# Antibody Fv designs against a Pantoea HPt domain-containing protein

The target is an HPt domain-containing protein from Pantoea.

Target sequence: MMDRQFEDTMMALMVTTLTEDLAKMKRLSLPDDNIRIADLVHRMTGSLRIAHQTRLAQACLHFEAQCRHGTTKTAVPDVMYKALQQRLEHYLLRLRHAITLADVTEEND

Starting Fv, numbered sequentially along each chain: VH: EVQLVQSGPELKKPGASVKVSCKASGYTATFFLMNWVRQAPGQGLEWMGWIFDGLDMTTYADDFKGRFVFSLDTSVSTAYLQISSLKAEDTAVYYCERLSGTNNWGQGTLVTVSS VL: DIQVTQSPSSLSASVGDRVTITCITSTDVKGKTNWYQQKPGKVPKLLISGTSSLAPGVPSRFSGSGSGTDFTLTISSLQPEDVATYYCLQLLGIKFTFGQGTKVEIK

Predicted complex (target, then binder):
């Protein structure tokens, strides 16, 4: 049971971090950047677990293993990478909306 | 490795619905990407879209938005294609393909729509 | 709507010839390509994944190359068992599009 200010601070940090990470993802490409992408996704997995995004974190973990230990030259890793970006963009949009609602509530208190 | 076994041929009247199944055997992972591909008689391949369990995502080609619905039942490792309000031009072989670096196609399901 | 132009639509060549099939996307969105072979009355078969990655069990005479919007399938020495229709699948982000196909025959 975290207090509201701690939860709001964690959401704001998550928004900042995820925004930066998505910008990096869009500049990197498979297969050439496979290790850079793996490192980036590794950091995102931790943040997503803290935010209780269990399925998305598990998808990131699986994708990281593909980048480090599997081939990244076939079509599947590239499609997964683009799909992951789109899913993370959607999550970021929902998170920003949740912060906006929380800020309005605090001001009315 | 992974085998994709599709449901048998279907003969339908216009206006009916059909549900084609594609069962993945020999593999139970929850993260797979399944293409659906149509081939009308004497025609080329058409990409219909894909469904991806790992991200809860479904994508349809523009011509297949509406009457065509993809779904998964992960408890039995089966993907489904449902076609509603069948038309004669829906007569085709429907394939599932697990998108991978390996060759992984179902055997195809002939759907025939005639009056 | 993305248009994919596969060339040629058909070709006839002798055993041993080098065969080249191209696949060009009308958009400026950069992608990757899968290549498929379909023999008459058979299901399609993956040859090349992600532009240049040869699928397991596919003979080394098949190769894929290209980048951006221009992609090529090459058969270095055509064999009788290569008679088939070949399709590219352009992978443009999360949306895909097949080419029209190229029918390959032996003279």
């Amino acid at each position: 049971m975290m207090d509201r200010q701690f939860e709001d601070t964690m959401m704001a940090l998550m928004v900042t971090t995820l925004t930066e990470d998505l910008a990096k993802m869009k500049r990197l490409s498979l297969p050439d950047d496979n290790i850079r992408i793996a490192d980036l996704v590794h950091r995102m997995t931790g943040s997503l677990r803290i935010a209780h995004q269990t399925r998305l974190a598990q998808a990131c973990l699986h994708f990281e293993a593909q980048c480090r230990h599997g081939t990244t030259k076939t079509a599947v890793p590239d499609v997964m990478y683009k799909a992951l970006q789109q899913r993370l963009e959607h999550y970021l949009l929902r998170l920003r909306h949740a912060i906006t609602l929380a800020d309005v509530t605090e001001e009315n208190d | 490795e992974v085998q994709l076994v599709q449901s048998g041929p279907e003969l339908k009247k216009p206006g009916a619905s059909v549900k084609v199944s594609c069962k993945a055997s020999g593999y139970t992972a929850t993260f797979f990407l399944m293409n659906w591909v149509r081939q009308a008689p004497g025609q080329g391949l058409e990409w219909m879209g894909w469904i991806f369990d790992g991200l809860d995502m479904t994508t349809y080609a523009d011509d297949f938005k509406g009457r065509f619905v993809f779904s998964l039942d992960t408890s039995v490792s089966t993907a489904y294609l449902q076609i509603s309000s069948l038309k004669a031009e829906d007569t085709a072989v429907y394939y599932c393909e697990r998108l991978s670096g390996t060759n992984n196609w179902g055997q195809g399901t002939l759907v025939t729509v005639s009056s | 709507d993305i248009q994919v132009t596969q060339s040629p639509s058909s070709l006839s060549a002798s055993v041993g010839d080098r065969v080249t099939i191209t696949c060009i996307t009308s958009t400026d969105v950069k992608g990757k390509t899968n290549w498929y072979q379909q023999k008459p009355g058979k299901v399609p078969k993956l040859l090349i994944s992600g532009t240049s990655s040869l699928a397991p069990g596919v003979p080394s005479r098949f190769s894929g190359s290209g980048s951006g919007t221009d992609f090529t399938l090459t058969i270095s020495s055509l064999q009788p068992e290569d008679v088939a229709t070949y399709y590219c699948l352009q992978l443009l982000g999360i949306k895909f599009t097949f080419g029209q196909g190229t029918k390959v025959e032996i003279k």

All structures and effects on binding described here are computed predictions, not measurements.

## Heavy Phe52Val + Leu55Asp

In the starting design, the first lead, heavy Phe52 rests on target Met80. Heavy Leu55, also in CDR-H2, packs against target Ala83, Leu84 and Arg87, and its backbone hydrogen-bonds to Arg87. The pair is predicted to destabilize the complex severely. No reliable pose emerges, perhaps because valine has less reach and aspartate puts charge on a largely nonpolar patch.

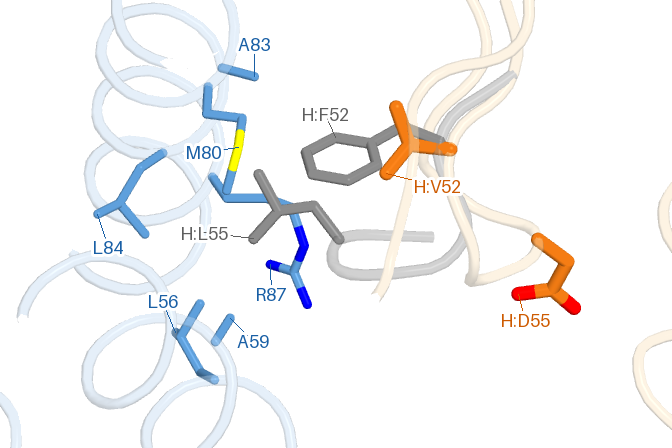
Heavy Leu55Asp and Phe52Val laid onto the earlier pose near target Met80, Ala83, Leu84 and Arg87, with old side chains gray, new ones orange and target residues blue. The close-ups each come from a single predicted structure, whose polar contacts are dashed; the text counts only contacts that most of the models share.

## Heavy Leu55Phe + light Gly50Ile

Heavy Leu55 becomes aromatic, while light Gly50 in CDR-L2, which grazes target Lys73, Thr74 and Ala75, gains a side chain. Predicted binding is reduced. Phe55 lies on target Ala59, Met80 and Leu84, giving up Ala83 and Arg87. Ile50 packs on the residues glycine skimmed, but light Ser49 loses its hydrogen bond to the target Ala75 backbone and bonds to that of Lys73 instead. The added bulk may displace useful contacts.

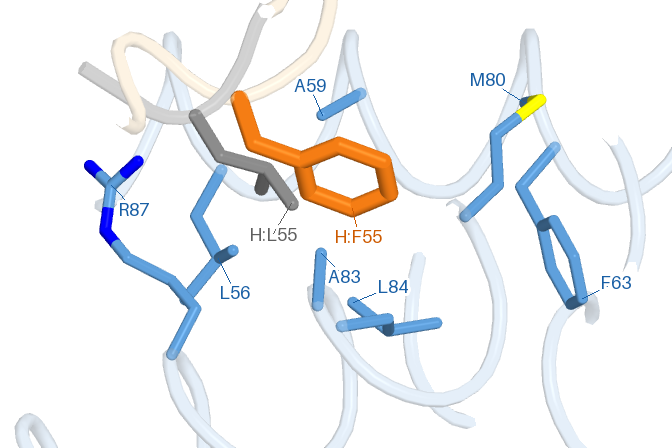
Heavy Leu55Phe among target Ala59, Met80, Ala83, Leu84 and Arg87.

## Heavy Gly54Asp + light Ser53Arg

Heavy Gly54 sits at the edge of target Arg55 and Ala59, and light Ser53 contacts target loop residues Lys73 and Thr74. Predicted binding is essentially unchanged. Asp54 makes little contact, while Arg53 packs on target Thr72 and Lys73 and hydrogen-bonds to the Thr72 backbone. The pose shifts and the salt bridge from light Lys32 to target Asp78 disappears, so gains and losses may cancel.

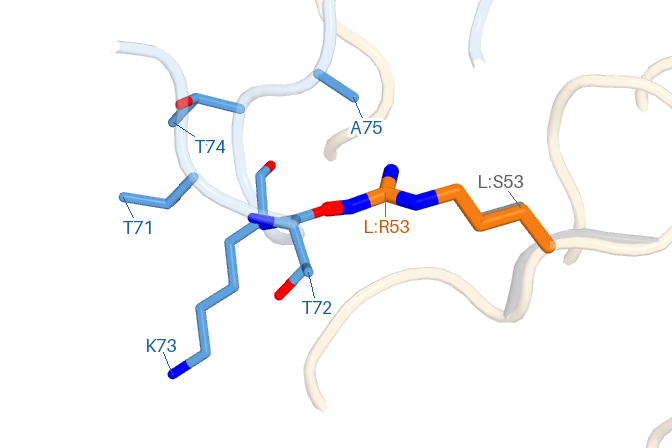
Light Ser53Arg near target Thr72, Lys73 and Thr74, with the old binder laid onto the new pose.

## Heavy Met57Asn + light Ser53Asp

Heavy Met57 lies across target Ala83, Gln86 and Arg87, and light Ser53 meets target Lys73 and Thr74. This design is computed to be strongly unfavorable. With no dependable pose, the cause is uncertain, but short, polar asparagine probably cannot cover the helix as methionine does.

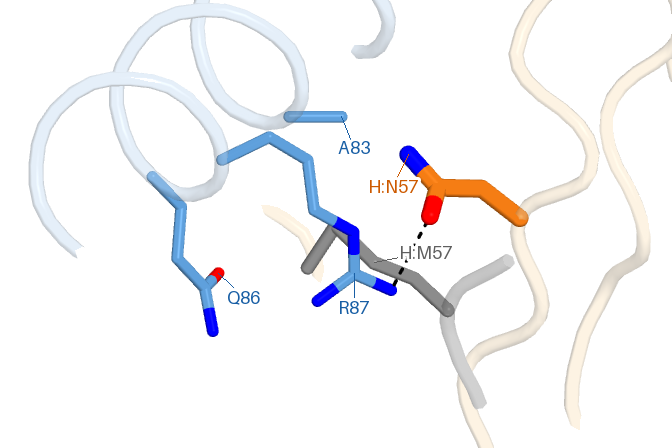
Heavy Met57Asn beside target Ala83, Gln86 and Arg87.

## Heavy Phe31Tyr + Phe52Leu

Heavy Phe31 in CDR-H1 packs against target Ala59 and His62, and heavy Phe52 against target Met80. The mutations are expected to help, and this design becomes the current lead. Tyr31 keeps its contacts, reaches Met80 and hydrogen-bonds to the Ala59 backbone. Leu52 still meets Met80, and heavy Leu55 now also touches Ala59. The new hydroxyl and a closer fit around Met80 are both plausible causes.

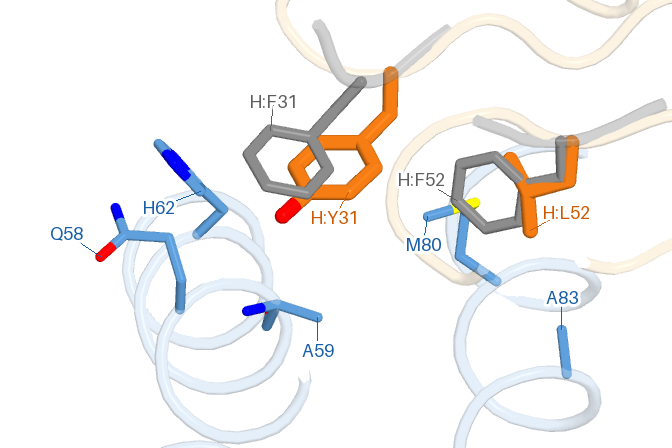
Heavy Phe31Tyr and Phe52Leu with target Ala59, His62 and Met80.

## Heavy Leu55Trp + light Lys32Val + Phe96Ser

Heavy Leu55 spans target Ala59, Ala83, Leu84 and Arg87. Light Lys32 forms a salt bridge with target Asp78 and a hydrogen bond to the target Leu30 backbone, and light Phe96 covers target Val79. Together the mutations are expected to hurt.

Trp55 reaches target Phe63 and Met80 and hydrogen-bonds to His62, but heavy Leu52 loses Met80. Val32 touches only target Ala75, and Ser96 has no lasting contact. The large ring apparently cannot make up for these losses.

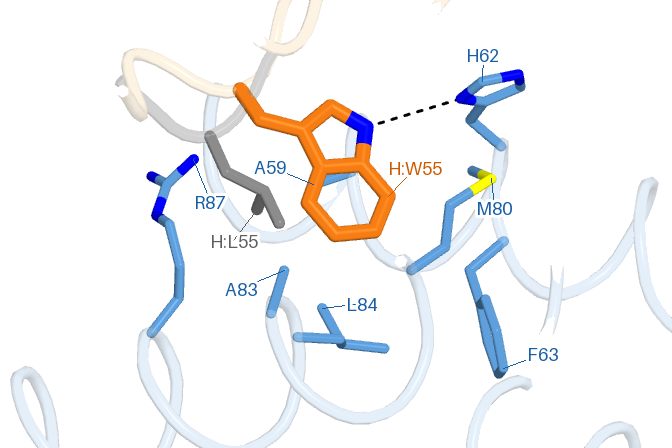
Heavy Leu55Trp among target Ala59, His62, Phe63, Met80 and Leu84.

## Heavy Leu52Glu + light Ser49Lys + Phe96His

Heavy Leu52 contacts target Met80, and light Phe96 contacts target Val79. Light Ser49, a framework residue, packs on target Thr74 and hydrogen-bonds to the Ala75 backbone. Predicted binding is sharply reduced, and the Fv cannot be placed with confidence. Burying charged or polar groups against methionine and valine is likely costly, and lysine may not fit where serine does.

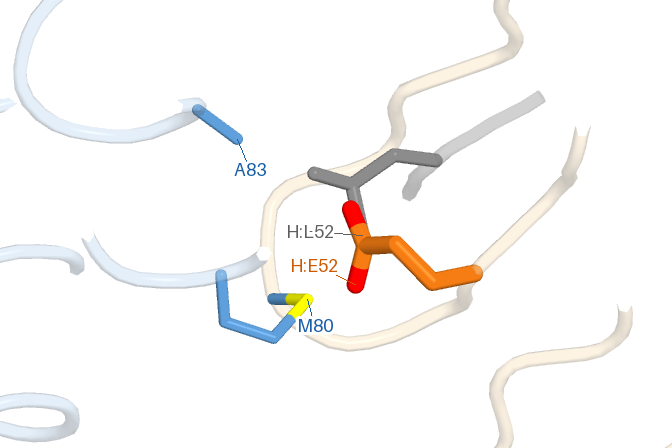
Heavy Leu52Glu next to target Met80 and Ala83.

## Light Leu91Tyr + Phe96Trp

Both CDR-L3 residues grow: light Leu91 touches target Ala75, and light Phe96 touches target Val79. The combination is predicted to destabilize the complex greatly. It yields no trustworthy pose, which may mean there is too little room for two larger rings against this helix.

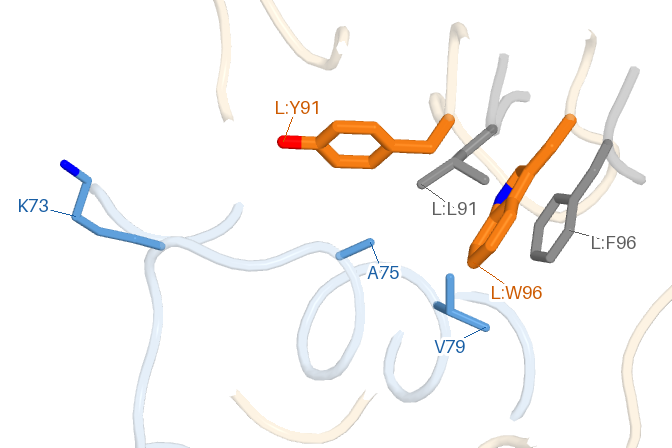
Light Leu91Tyr and Phe96Trp near target Ala75 and Val79.

## Heavy Thr30Asp + Tyr31His

Heavy Thr30 only brushes target His62. Heavy Tyr31 packs on target Ala59, His62 and Met80 and hydrogen-bonds to the Ala59 backbone. Predicted binding stays about level, and the current lead is kept. Asp30 makes no steady contact, while His31 retains His62 and Met80 but loses Ala59. This suggests that a ring at position 31 can serve without tyrosine's hydrogen bond.

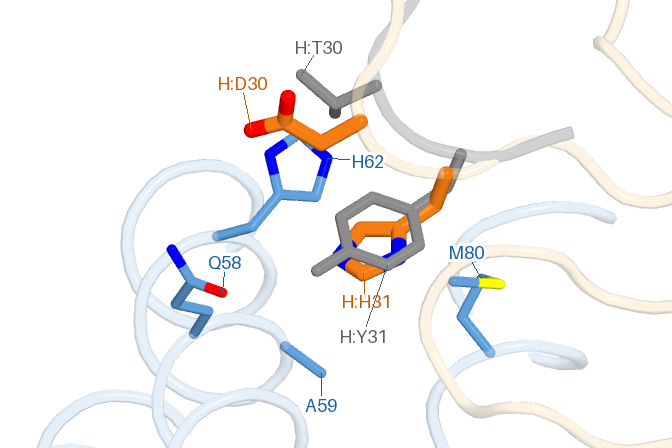
Heavy Tyr31His and Thr30Asp near target Ala59, His62 and Met80.

## Heavy Leu99Ile + Gly101Pro

In CDR-H3, heavy Leu99 packs against target Val76 and Val79, while heavy Gly101 skims target Thr74 and Val76. The pair is computed to be unfavorable. Ile99 keeps only Val76, Pro101 has no steady contact, and light Ser49 loses its bond to target Ala75. Isoleucine's branching may shorten its reach, and proline may constrain the loop.

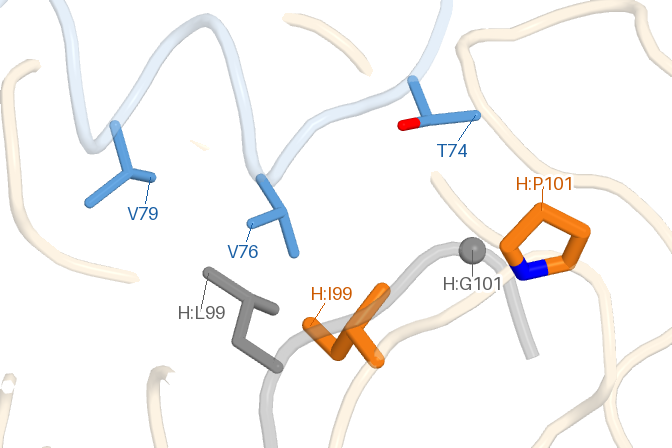
Heavy Leu99Ile and Gly101Pro with target Thr74, Val76 and Val79.

## Heavy Leu33Ile + Gly54Leu + light Leu92Tyr

Heavy Leu33 contacts target Val79, heavy Gly54 hardly reaches target Arg55 and Ala59, and light Leu92 has no stable target contact. Predicted binding is improved, and all three mutations pass into the current lead.

Ile33 touches both Val79 and Met80, Leu54 packs on Ala59 and His62, and Tyr92 stays off the target. Heavy Tyr31 loses Ala59, and heavy Asp56 loses its salt bridge to Arg55. The added nonpolar packing probably outweighs these losses, though no single mutation can be credited.

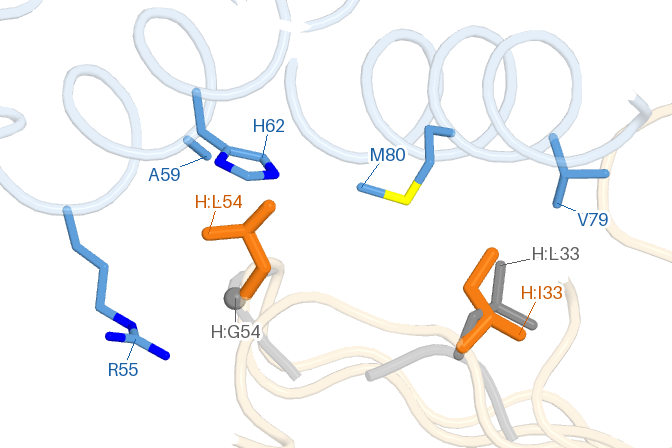
Heavy Gly54Leu and Leu33Ile against target Ala59, His62, Val79 and Met80.

## Heavy Leu55Asn + light Gly50Phe + Gly93Ala

Heavy Leu55 packs between target Ala59, Ala83, Leu84 and Arg87. Light Gly50 lies just off target Lys73 to Ala75, and light Gly93 just off target Val79 and Lys82. These mutations are expected to hurt badly. No convincing pose forms. An amide is a poor substitute for leucine's nonpolar surface, and either glycine site may be short of space.

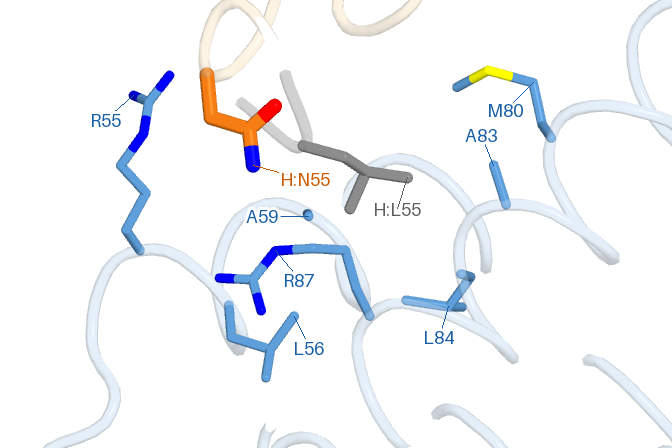
Heavy Leu55Asn laid onto the earlier pose near target Ala59, Ala83, Leu84 and Arg87.

## Heavy Tyr31Gln + light Gly50Tyr

Heavy Tyr31 now rests on target His62, while light Gly50 skirts target Lys73 to Ala75. Predicted binding is greatly reduced. Gln31 still meets His62. Tyr50 packs on target Pro31, Lys73, Thr74, Ala75 and Asp78 and hydrogen-bonds to the Leu30 backbone, but light Ser49 loses its hold on Thr74 and Ala75. That loss or the missing ring at heavy 31 may contribute, though the contacts do not explain so large a drop.

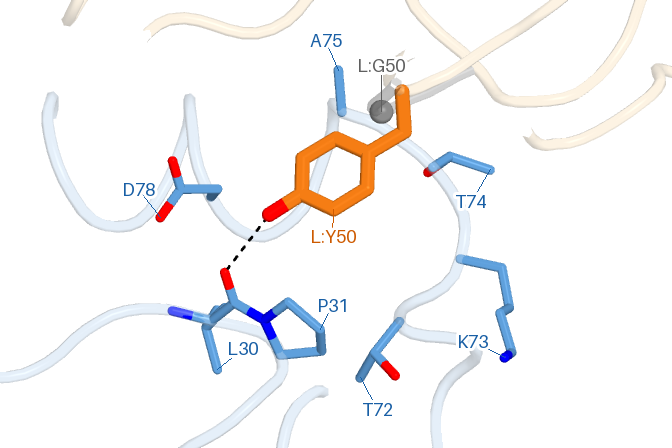
Light Gly50Tyr among target Leu30, Pro31, Lys73, Thr74, Ala75 and Asp78.

## Heavy Asp56Glu + Leu99Phe

Heavy Asp56 has no steady target contact in the current lead, and heavy Leu99 covers target Val76 and Val79. The pair is predicted to stabilize the complex and is carried forward as the current lead. Glu56 forms salt bridges with target Arg55 and Arg87, presumably thanks to its extra methylene. Phe99 keeps both valines and adds target Ala75, although heavy Ile33 loses Val79. Both residues keep their chemistry while reaching farther, and either could account for the gain.

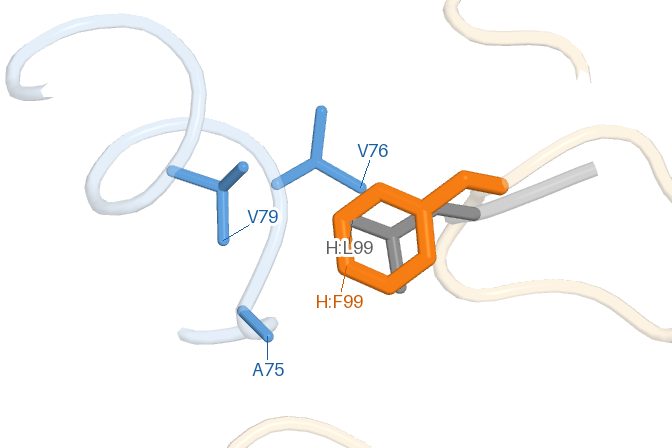
Heavy Leu99Phe over target Ala75, Val76 and Val79.

## Heavy Leu55Ile + Ser100Arg + light Leu91Val

Heavy Leu55 packs on target Ala83, Leu84 and Arg87. Heavy Ser100 and light Leu91 only graze target Val76 and Ala75, respectively. The design is computed to be highly unfavorable.

Ile55 preserves leucine's contacts, and Val91 just reaches target Val79. Arg100 hydrogen-bonds to target Gln66 and the backbones of Thr74 and Ala75. However, the pose shifts: heavy Phe99 trades Ala75 and Val76 for Pro77, and heavy Met57 trades Arg87 for Gln86. Accommodating the arginine may pull the Fv out of a better fit.

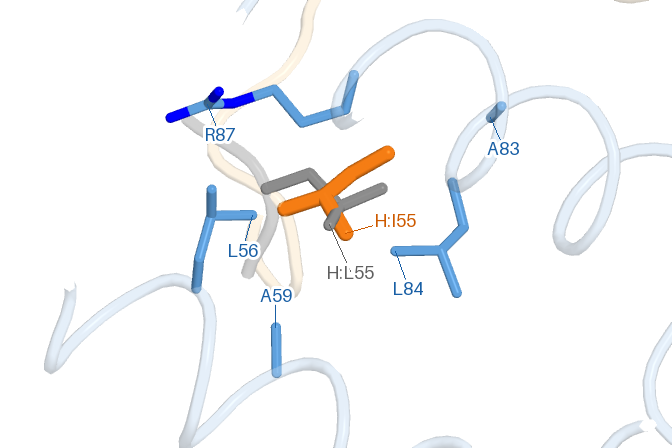
Heavy Leu55Ile beside target Ala83, Leu84 and Arg87.

## Heavy Leu52Ile + Glu56Asp

Heavy Leu52 sits on target Met80, and heavy Glu56 pairs with target Arg55 and Arg87. This combination is expected to hurt. Ile52 keeps Met80, but Asp56 forms a salt bridge with Arg55 alone and does not pack against it. The shorter acid is the likelier cause, although a poorer isoleucine fit is also possible.

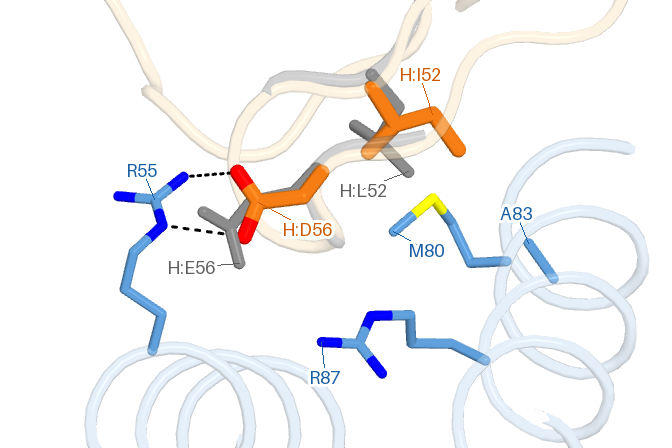
Heavy Glu56Asp and Leu52Ile with target Arg55, Met80 and Arg87.

## Heavy Leu55Thr + light Ser49Arg + Gly50Ser

Heavy Leu55 contacts target Ala83, Leu84 and Arg87. Light Ser49 holds target Thr74 and the Ala75 backbone, with light Gly50 close by. Predicted binding is much reduced, and no pose is reliable. Threonine offers less nonpolar surface than leucine, while arginine may crowd the loop or be repelled by target Lys73.

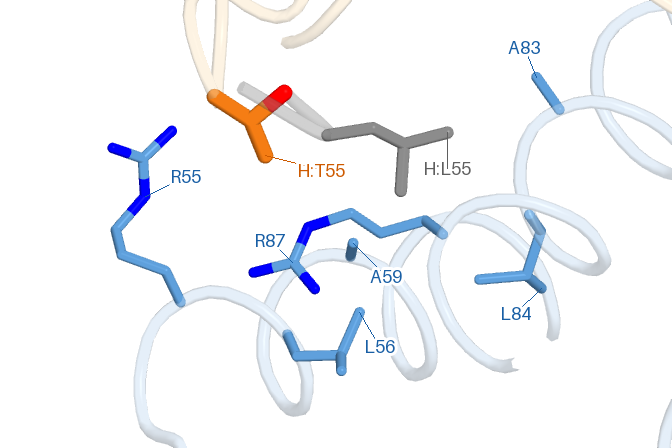
Heavy Leu55Thr laid onto the earlier pose near target Ala83, Leu84 and Arg87.

## Heavy Asp53Ala + light Ile94Leu

Heavy Asp53 binds target Arg55 through a salt bridge and a backbone hydrogen bond. Light Ile94 packs along target Lys82, Ala83 and Gln86. The mutations are predicted to destabilize the complex. Leu94 keeps the same partners, whereas Ala53 has no lasting contact, so the lost charge pair is the more probable reason.

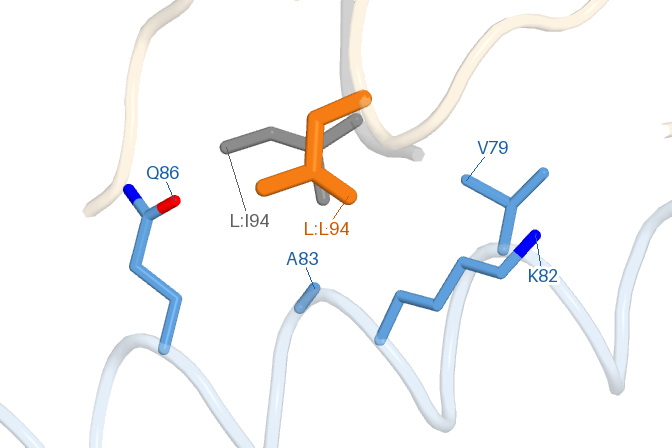
Light Ile94Leu along target Lys82, Ala83 and Gln86.

## The final design

The best design overall carries heavy Phe31Tyr + Leu33Ile + Phe52Leu + Gly54Leu + Asp56Glu + Leu99Phe and light Leu92Tyr. Its predicted binding is greatly improved over the start, and its interface is modelled with confidence.

Final sequences: VH: EVQLVQSGPELKKPGASVKVSCKASGYTATYFIMNWVRQAPGQGLEWMGWILDLLEMTTYADDFKGRFVFSLDTSVSTAYLQISSLKAEDTAVYYCERFSGTNNWGQGTLVTVSS VL: DIQVTQSPSSLSASVGDRVTITCITSTDVKGKTNWYQQKPGKVPKLLISGTSSLAPGVPSRFSGSGSGTDFTLTISSLQPEDVATYYCLQLYGIKFTFGQGTKVEIK

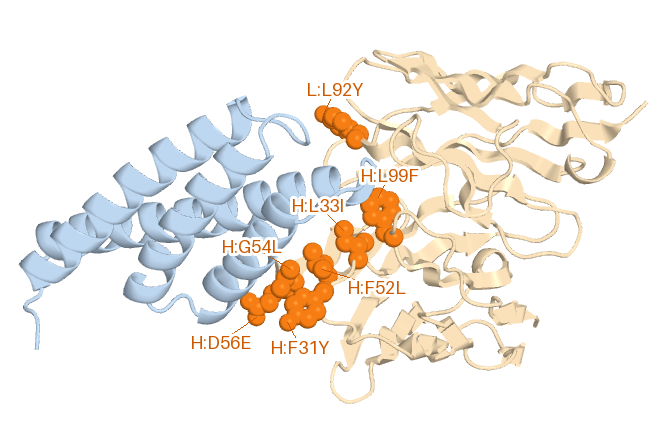
The whole final complex, with the target pale blue, the Fv pale orange and side chains that differ from the start as orange spheres.

## What the predictions favor against this target

Every design changes several positions, so these preferences are inferred from combinations. The predictions favor nonpolar packing on the target's helices, mostly from the heavy chain. Heavy Ile33 and Leu52 cover target Met80, heavy Leu54 and the ring of Tyr31 meet target His62, and heavy Leu55 and Met57 lie on target Ala83 and Arg87. Heavy Phe99 and light Phe96 cover the patch formed by target Ala75, Val76 and Val79, with light Ile94 farther along the helix.

Acids are favored where they reach the target's arginines: aspartate at heavy 53 for Arg55, and the longer glutamate at heavy 56 for both Arg55 and Arg87. Beside target Thr74 and Ala75, the small light Ser49 and Gly50 fare best.

The predictions argue against polar or charged residues at heavy 52, 55 and 57, added bulk at light 49 and 50, and enlarging light 91 and 96 together. Every design replacing heavy Leu55 has reduced predicted binding, even with another hydrophobic residue there. Extra contacts from a large side chain are a poor guide when they displace those of its neighbors.